Changing a nanobody against a response regulator domain

The surface this nanobody covers is part helix and part loop, with a short piece of strand, and it mixes hydrophobic side chains with charged ones. It belongs to the target, a response regulatory domain-containing protein from Planctomycetota. Structures and outcomes alike come from computation, and no binding is measured at the bench.

Target sequence: MAIRIIVAEDHTLIRETLSKFLQQEEDLEVVGQAADGDAAMELTEQLQPDVVLMDVSMPPVLSGLEATRWICRTWPQVKVIALSMYANKPYVTEMLKAGARGYVLKDADFDELLSAIRTVAEGKTYVSSAVNVGAANGG

Starting nanobody: QVQLQESGGGLVQAGGSLRLSCAVSGITFSRAIMYWYRQAPGKQRELVAIIYNGGLTGYADSAKGRFTISRDNTKNTVYLQMDNLKPEDTAVYYCNAENSGGSYWGQGTQVTVSS

Structure prediction before any mutation:
Amino acid sequence: MAIRIIVAEDHTLIRETLSKFLQQEEDLEVVGQAADGDAAMELTEQLQPDVVLMDVSMPPVLSGLEATRWICRTWPQVKVIALSMYANKPYVTEMLKAGARGYVLKDADFDELLSAIRTVAEGKTYVSSAVNVGAANGG
Amino acid sequence: QVQLQESGGGLVQAGGSLRLSCAVSGITFSRAIMYWYRQAPGKQRELVAIIYNGGLTGYADSAKGRFTISRDNTKNTVYLQMDNLKPEDTAVYYCNAENSGGSYWGQGTQVTVSS
Repeated sequence: MAIRIIVAEDHTLIRETLSKFLQQEEDLEVVGQAADGDAAMELTEQLQPDVVLMDVSMPPVLSGLEATRWICRTWPQVKVIALSMYANKPYVTEMLKAGARGYVLKDADFDELLSAIRTVAEGKTYVSSAVNVGAANGG
Repeated sequence: QVQLQESGGGLVQAGGSLRLSCAVSGITFSRAIMYWYRQAPGKQRELVAIIYNGGLTGYADSAKGRFTISRDNTKNTVYLQMDNLKPEDTAVYYCNAENSGGSYWGQGTQVTVSS
């Protein structure tokens, strides 16, 4: 019944902090933590989560984008939410083209992150209001 | 024009306390994620504490129970309260702010803990 989540973030303190916050919600369960895109893909295969929170800035460069593309192509039922500091349309468009169903700015409040997770788990698309995206639904 | 200015460092005896401050200008502070890092001689810089714009905090194992990060959005300032200081806490402490526009660093403040 809980939404099963993998948190993919290269910095251990940040990854653990986000995971603990998400675990406070009764309808959310962090089932895995990944330090890079390769680990995110491997854990997704093993655990088959509902949602992957993908920090798009994980090294190596483009690791998050490549992992998103692979996960979404390989396991369409798994929903990826991009966590990003980038609000610019090209970055948002590339992640959505890769298959991400959510795009949340890392400086958004946590209520927005929770709403994004629940929205995406229901099969809808969520993009932070501060991001100017014209094409998420055929636009 | 983004500026981060640390203060509050210095020499303190083991067991003592220091409070670091970091005044931030040139960005919308209430939307910034704030970090404290430290770098001891010969070691890699390490993240010590984080405080999100919504107030959620996290700490490195070496800091838990002794250090407290806090922020005052009306003063555009983040703090690191360091209690029960140990010689291994000796390092340059750096303030870091992150938002959608980038990542910004202060110049650092020296903390030296003597036995």

Numbering runs sequentially along each chain, without an antibody scheme. Every change is made in the binder, and each mutant is built on and compared with the incumbent, the best design so far.

Problem. How does the starting design respond to L56P and T57E in CDR2, with S100T in CDR3?

Solution. The mutant ranks better and becomes the incumbent. The binder's Leu56 lies against the target's Thr17, Phe21 and Phe110, and proline keeps the aromatic contacts. Position 57 stays peripheral. Where Ser100 only grazes the target, Thr100 rests on Met85 and Leu105 and forms a backbone hydrogen bond to Asp107, although binder Asn53 loses its bond to the Asp107 backbone. A stiffer loop or threonine's extra methyl may help, but no change can be credited separately.

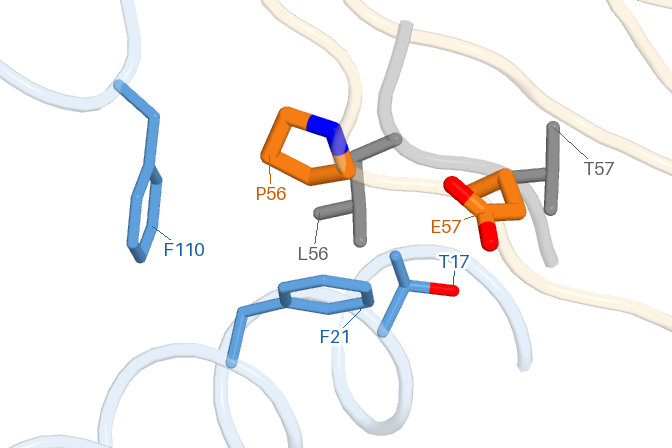
L56P and T57E near target Thr17, Phe21 and Phe110, with old side chains gray, new ones orange and target residues blue. The close-ups each come from a single predicted structure, whose polar contacts are dashed; the description keeps to bonds found in a majority of the models.

Problem. What does Y52F, which removes a hydroxyl from CDR2, do?

Solution. Predicted binding is improved, and the change is kept. Tyr52 touches the target's Leu18, while phenylalanine touches Thr17 as well. The binder's Asn53 also gains contact with target Ala108 and Asp109, plus a backbone-to-backbone hydrogen bond with Phe110. A purely nonpolar ring probably suits this hydrophobic spot and lets the loop settle closer.

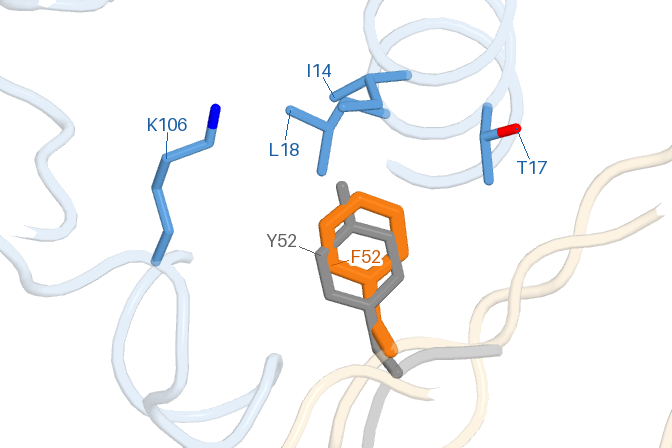
Y52F with target Ile14, Thr17, Leu18 and Lys106.

Problem. What follows from G58F in CDR2?

Solution. The mutant ranks far worse. Gly58 just brushes the target's Leu13 and Thr17, and with phenylalanine no reliable complex is predicted. A glycine this near the helix may leave no space for a ring.

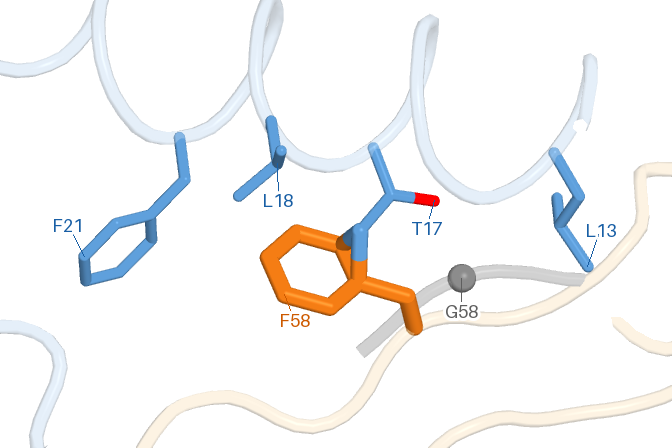
G58F beside target Leu13, Thr17, Leu18 and Phe21.

Problem. How does R31N in CDR1 fare alongside N53Y and E57F in CDR2?

Solution. This is expected to be a much weaker binder. In the incumbent, Arg31 forms a salt bridge with target Asp107, Asn53 hydrogen-bonds to the target backbone at both Asp107 and Phe110, and Glu57 skims the helix. The mutant has no dependable placement. Losing the charge pair or crowding the loop could each contribute.

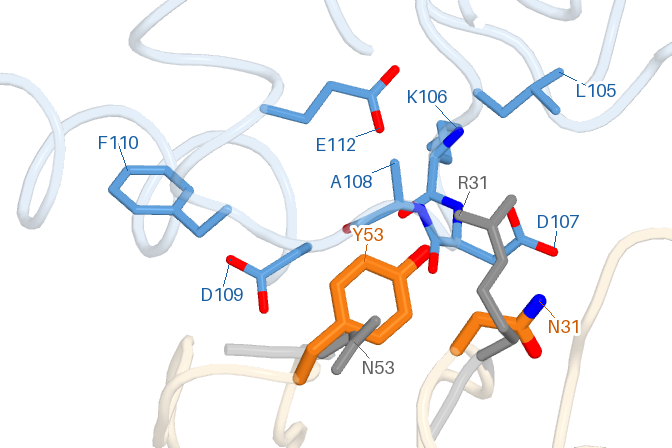
N53Y and R31N, laid onto the incumbent's pose, near target Asp107, Ala108, Asp109 and Phe110.

Problem. What happens when E98K reverses a charge in CDR3?

Solution. Predicted binding is reduced. Glu98 lies against the target's Met85, which lysine hardly reaches. Methionine is uncharged, so lost packing is the simplest inference, though an effect of charge cannot be excluded.

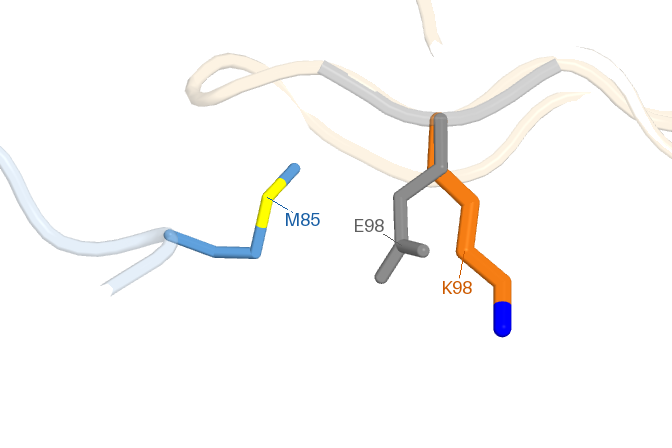
E98K next to target Met85.

Problem. What comes of R31K in CDR1 with N53S and P56D in CDR2?

Solution. The mutant ranks far worse, and its position on the target is uncertain. Lysine keeps the charge that Arg31 offers to target Asp107, but serine shortens Asn53, and aspartate puts a charge where Pro56 meets target Phe21 and Phe110. Aromatic faces generally make poor partners for a carboxylate, but the three effects cannot be separated.

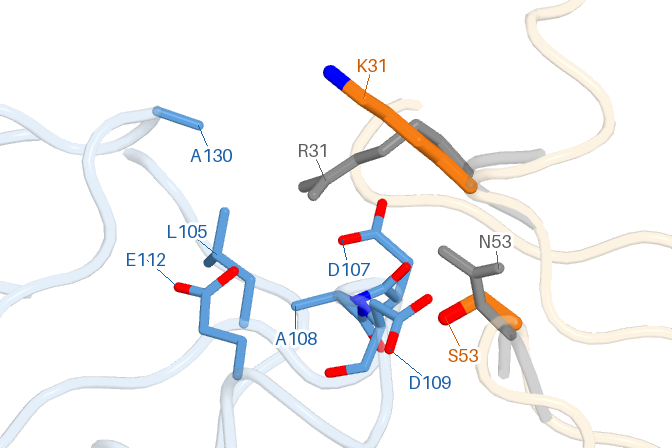
N53S and R31K, laid onto the incumbent's pose, near target Asp107, Ala108 and Asp109.

Problem. How do N53S and P56Y in CDR2 combine with N99R in CDR3?

Solution. Predicted binding is greatly reduced, despite several new contacts. Tyr56 keeps the target's Phe21 and Phe110, adds Thr17 and hydrogen-bonds to Gln24. Arg99 forms a salt bridge with target Asp107, which Asn99 simply touches. However, Ser53 loses the hydrogen bonds of Asn53 and only skirts the target loop. Binder Arg31 and Glu98 also stop packing against Asp107 and Met85, respectively. The gains seem not to repay these losses.

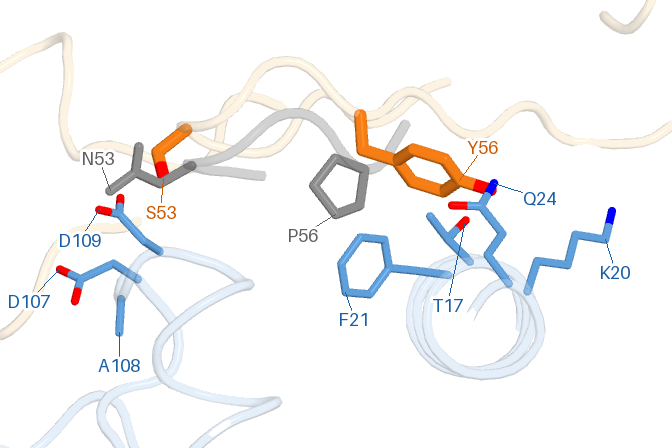
P56Y and N53S with target Thr17, Phe21, Gln24, Asp107 and Asp109.

Problem. What is the effect of N53I alone in CDR2?

Solution. The mutant is expected to be a far weaker binder. Asn53 fits along the target loop from Asp107 to Phe110, whereas isoleucine yields no trustworthy model of the complex. Its branched, nonpolar side chain cannot hydrogen-bond, which suggests that this site needs a compact polar group.

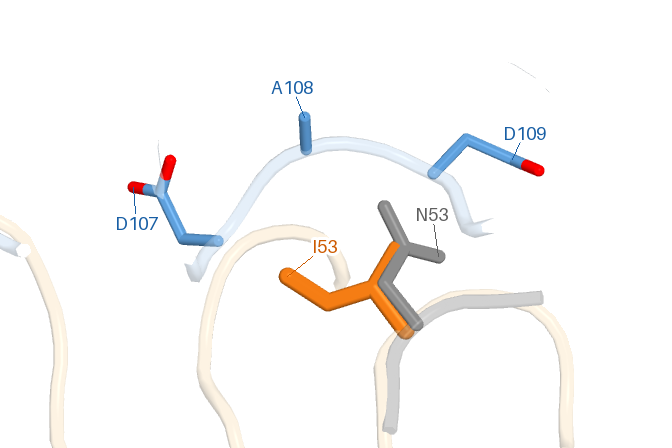
N53I beside target Asp107, Ala108 and Asp109.

Problem. Where does A32G in CDR1, with G55R and Y59H in CDR2, leave the design?

Solution. It ranks far worse, with no settled binding position. Ala32 and Gly55 have no consistent target contact, and Tyr59 only grazes the target's Leu13, so the contacts do not explain the result. Adding one glycine and removing another may alter the loops' shapes.

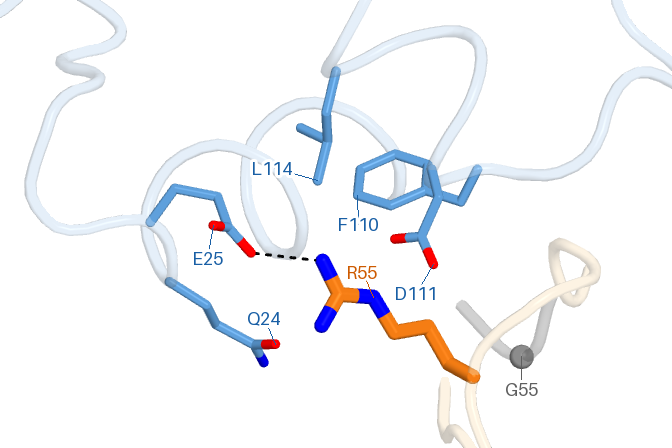
G55R with target Gln24, Glu25, Phe110, Asp111 and Leu114.

Problem. What results from R31E in CDR1 plus G54V and P56L in CDR2?

Solution. Predicted binding is sharply reduced, and the mutant cannot be placed with confidence. Glutamate replaces Arg31's attraction to target Asp107 with a like charge. Valine adds bulk where Gly54 passes target Asp109 and Phe110. Leu56 already meets the target's phenylalanines in the starting design, so the other changes are likelier causes, though neither is isolated.

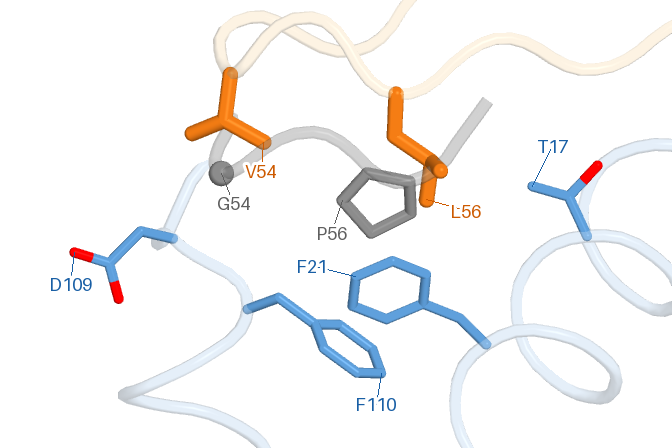
P56L and G54V near target Thr17, Phe21, Asp109 and Phe110.

Problem. How does the design respond to Y59V in CDR2?

Solution. The mutant ranks better and takes over as the incumbent. Tyrosine and valine both make only glancing contact with the target's Leu13. The new feature is that binder Asp61 comes close to target Glu16, a like-charge pairing that would normally be unfavorable. The contacts do not account for the gain.

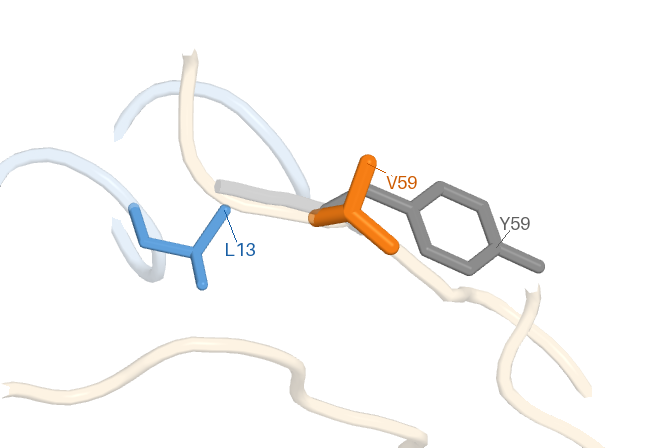
Y59V beside target Leu13.

Problem. What does N53Y in CDR2 do on its own?

Solution. A much weaker binder is expected. Tyrosine keeps contact with the target's Asp109 but gives up Asn53's contact with Ala108 and its hydrogen bonds to Asp107 and Phe110. Even the bond between backbones goes, suggesting that the ring displaces the loop. As with isoleucine, a bulkier residue seems unable to reproduce asparagine's fit.

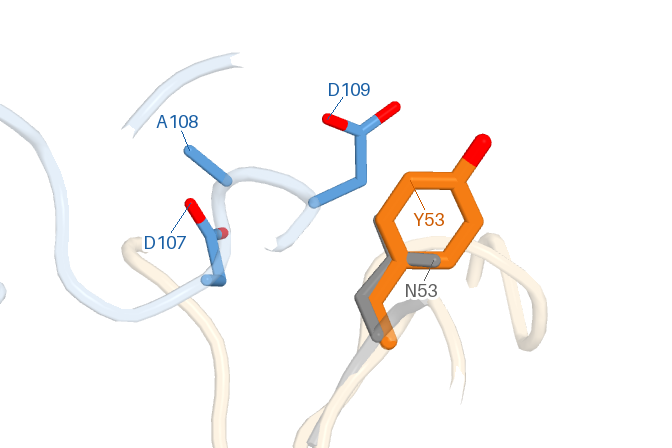
N53Y with target Asp107, Ala108 and Asp109.

Problem. How do R31G and Y35R in CDR1 fare with G54L in CDR2?

Solution. The mutant ranks far worse and has no convincing pose. The old contacts are all light in this incumbent: Arg31 with target Asp107, Tyr35 with Ile14, and Gly54 with Asp109 and Phe110. They explain little, though a charge near isoleucine or added bulk in the turn could be costly.

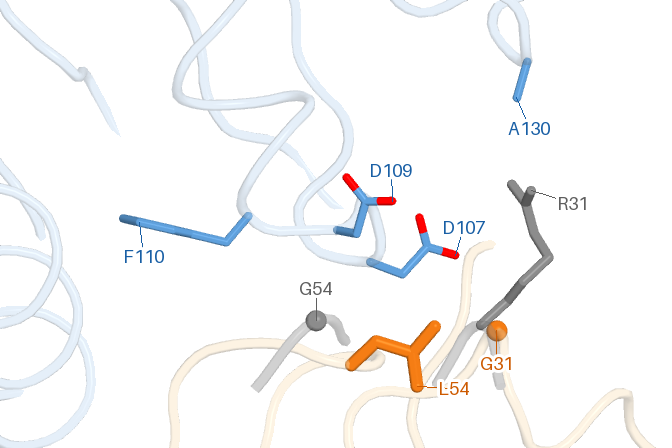
R31G and G54L near target Asp107, Asp109 and Phe110.

Problem. What is the outcome of Y35S in CDR1 with F52L and P56R in CDR2?

Solution. Predicted binding falls steeply, and the complex is no longer reliably modelled. Tyr35 lightly touches the target's Ile14, Phe52 sits on Thr17 and Leu18, and Pro56 meets Phe21 and Phe110. The mutant removes two aromatic rings and brings a charge to a hydrophobic patch. Together these may undo the nonpolar fit.

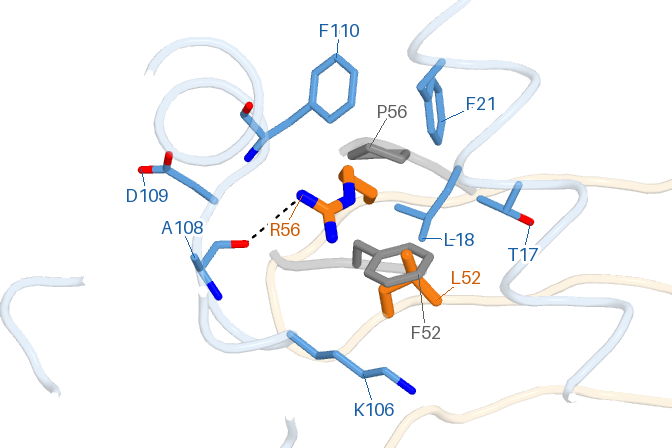
P56R and F52L with target Thr17, Leu18, Phe21 and Phe110.

Problem. What happens with E57F and G58L in CDR2 and N99Q in CDR3?

Solution. This mutant ranks far worse, with its placement left unresolved. In the incumbent, Glu57 lies against target Phe21 and makes a backbone hydrogen bond to Lys20, Gly58 skims the same helix, and Asn99 touches target Asp107. All three replacements are larger. Crowding at 58 would agree with G58F, but the others may contribute.

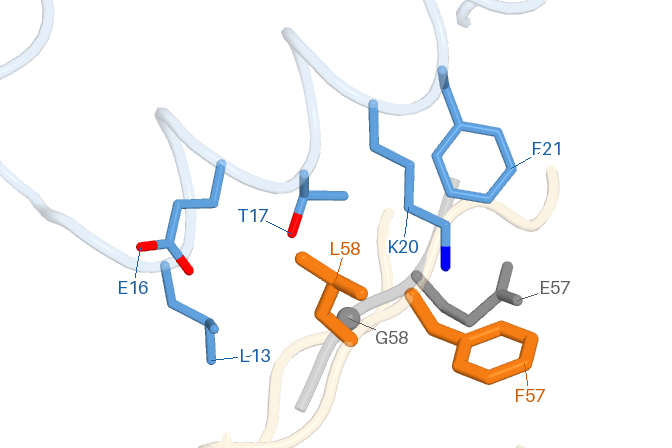
G58L and E57F along target Leu13, Glu16, Thr17, Lys20 and Phe21.

Problem. What does G58T bring to CDR2?

Solution. Predicted binding is greatly reduced. Where glycine hardly meets the helix, threonine presses against target Leu13 and Thr17 and hydrogen-bonds to the latter. Meanwhile binder Ile50 loses contact with Thr17, and Asn53 loses its bond to the Asp107 backbone. Even a modest side chain here appears to shift the rest of the loop.

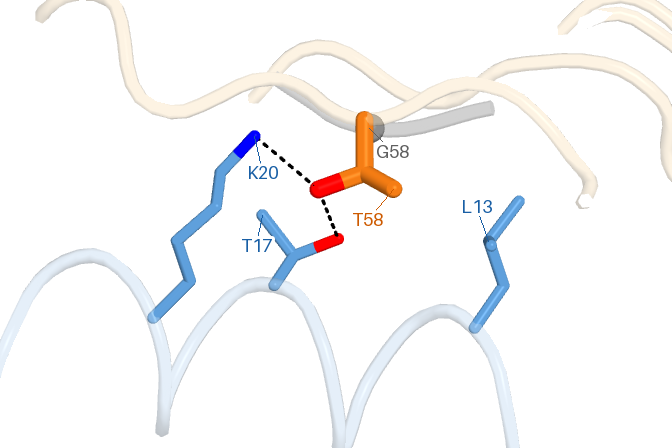
G58T with target Leu13, Thr17 and Lys20.

The best design overall carries Y52F, L56P, T57E, Y59V and S100T. It ranks far better than the start, and its interface is predicted with confidence.

Final nanobody: QVQLQESGGGLVQAGGSLRLSCAVSGITFSRAIMYWYRQAPGKQRELVAIIFNGGPEGVADSAKGRFTISRDNTKNTVYLQMDNLKPEDTAVYYCNAENTGGSYWGQGTQVTVSS

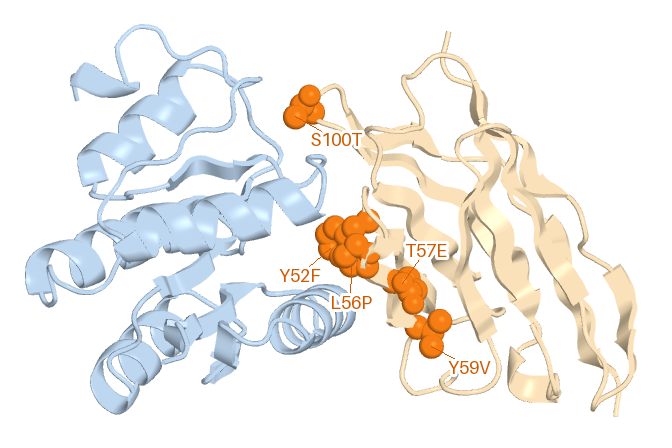
The final complex, with the target pale blue, the binder pale orange and side chains that differ from the start as orange spheres.

The predictions favor a binder that covers the target's helical face with nonpolar side chains. Binder Leu47 meets His11 and Leu13, Ile50 covers Leu13, Ile14 and Thr17, and Pro56 lies on Phe21 and Phe110. Phenylalanine is preferred to tyrosine at 52, against Thr17 and Leu18. Glu57 adds a backbone hydrogen bond to target Lys20, and valine is favored over tyrosine at 59 for reasons that remain unclear.

Along the target's loops, the predictions favor a compact, polar asparagine at 53, hydrogen-bonding to the backbone. Binder Ile33 covers Met85, Lys106 and Asp107, while Glu98 meets Met85, Asn99 meets Asp107, and Thr100 rests on Leu105 with a backbone bond to Asp107.

The changes to avoid are bulky replacements for Asn53, lysine at 98 and side chains in place of Gly58. Charge at 56 and bulk at 54 or 55 also look unfavorable, although they appear only in combinations. On this surface, the predictions favor preserving the close fit of CDR2 over adding contacts that disturb it.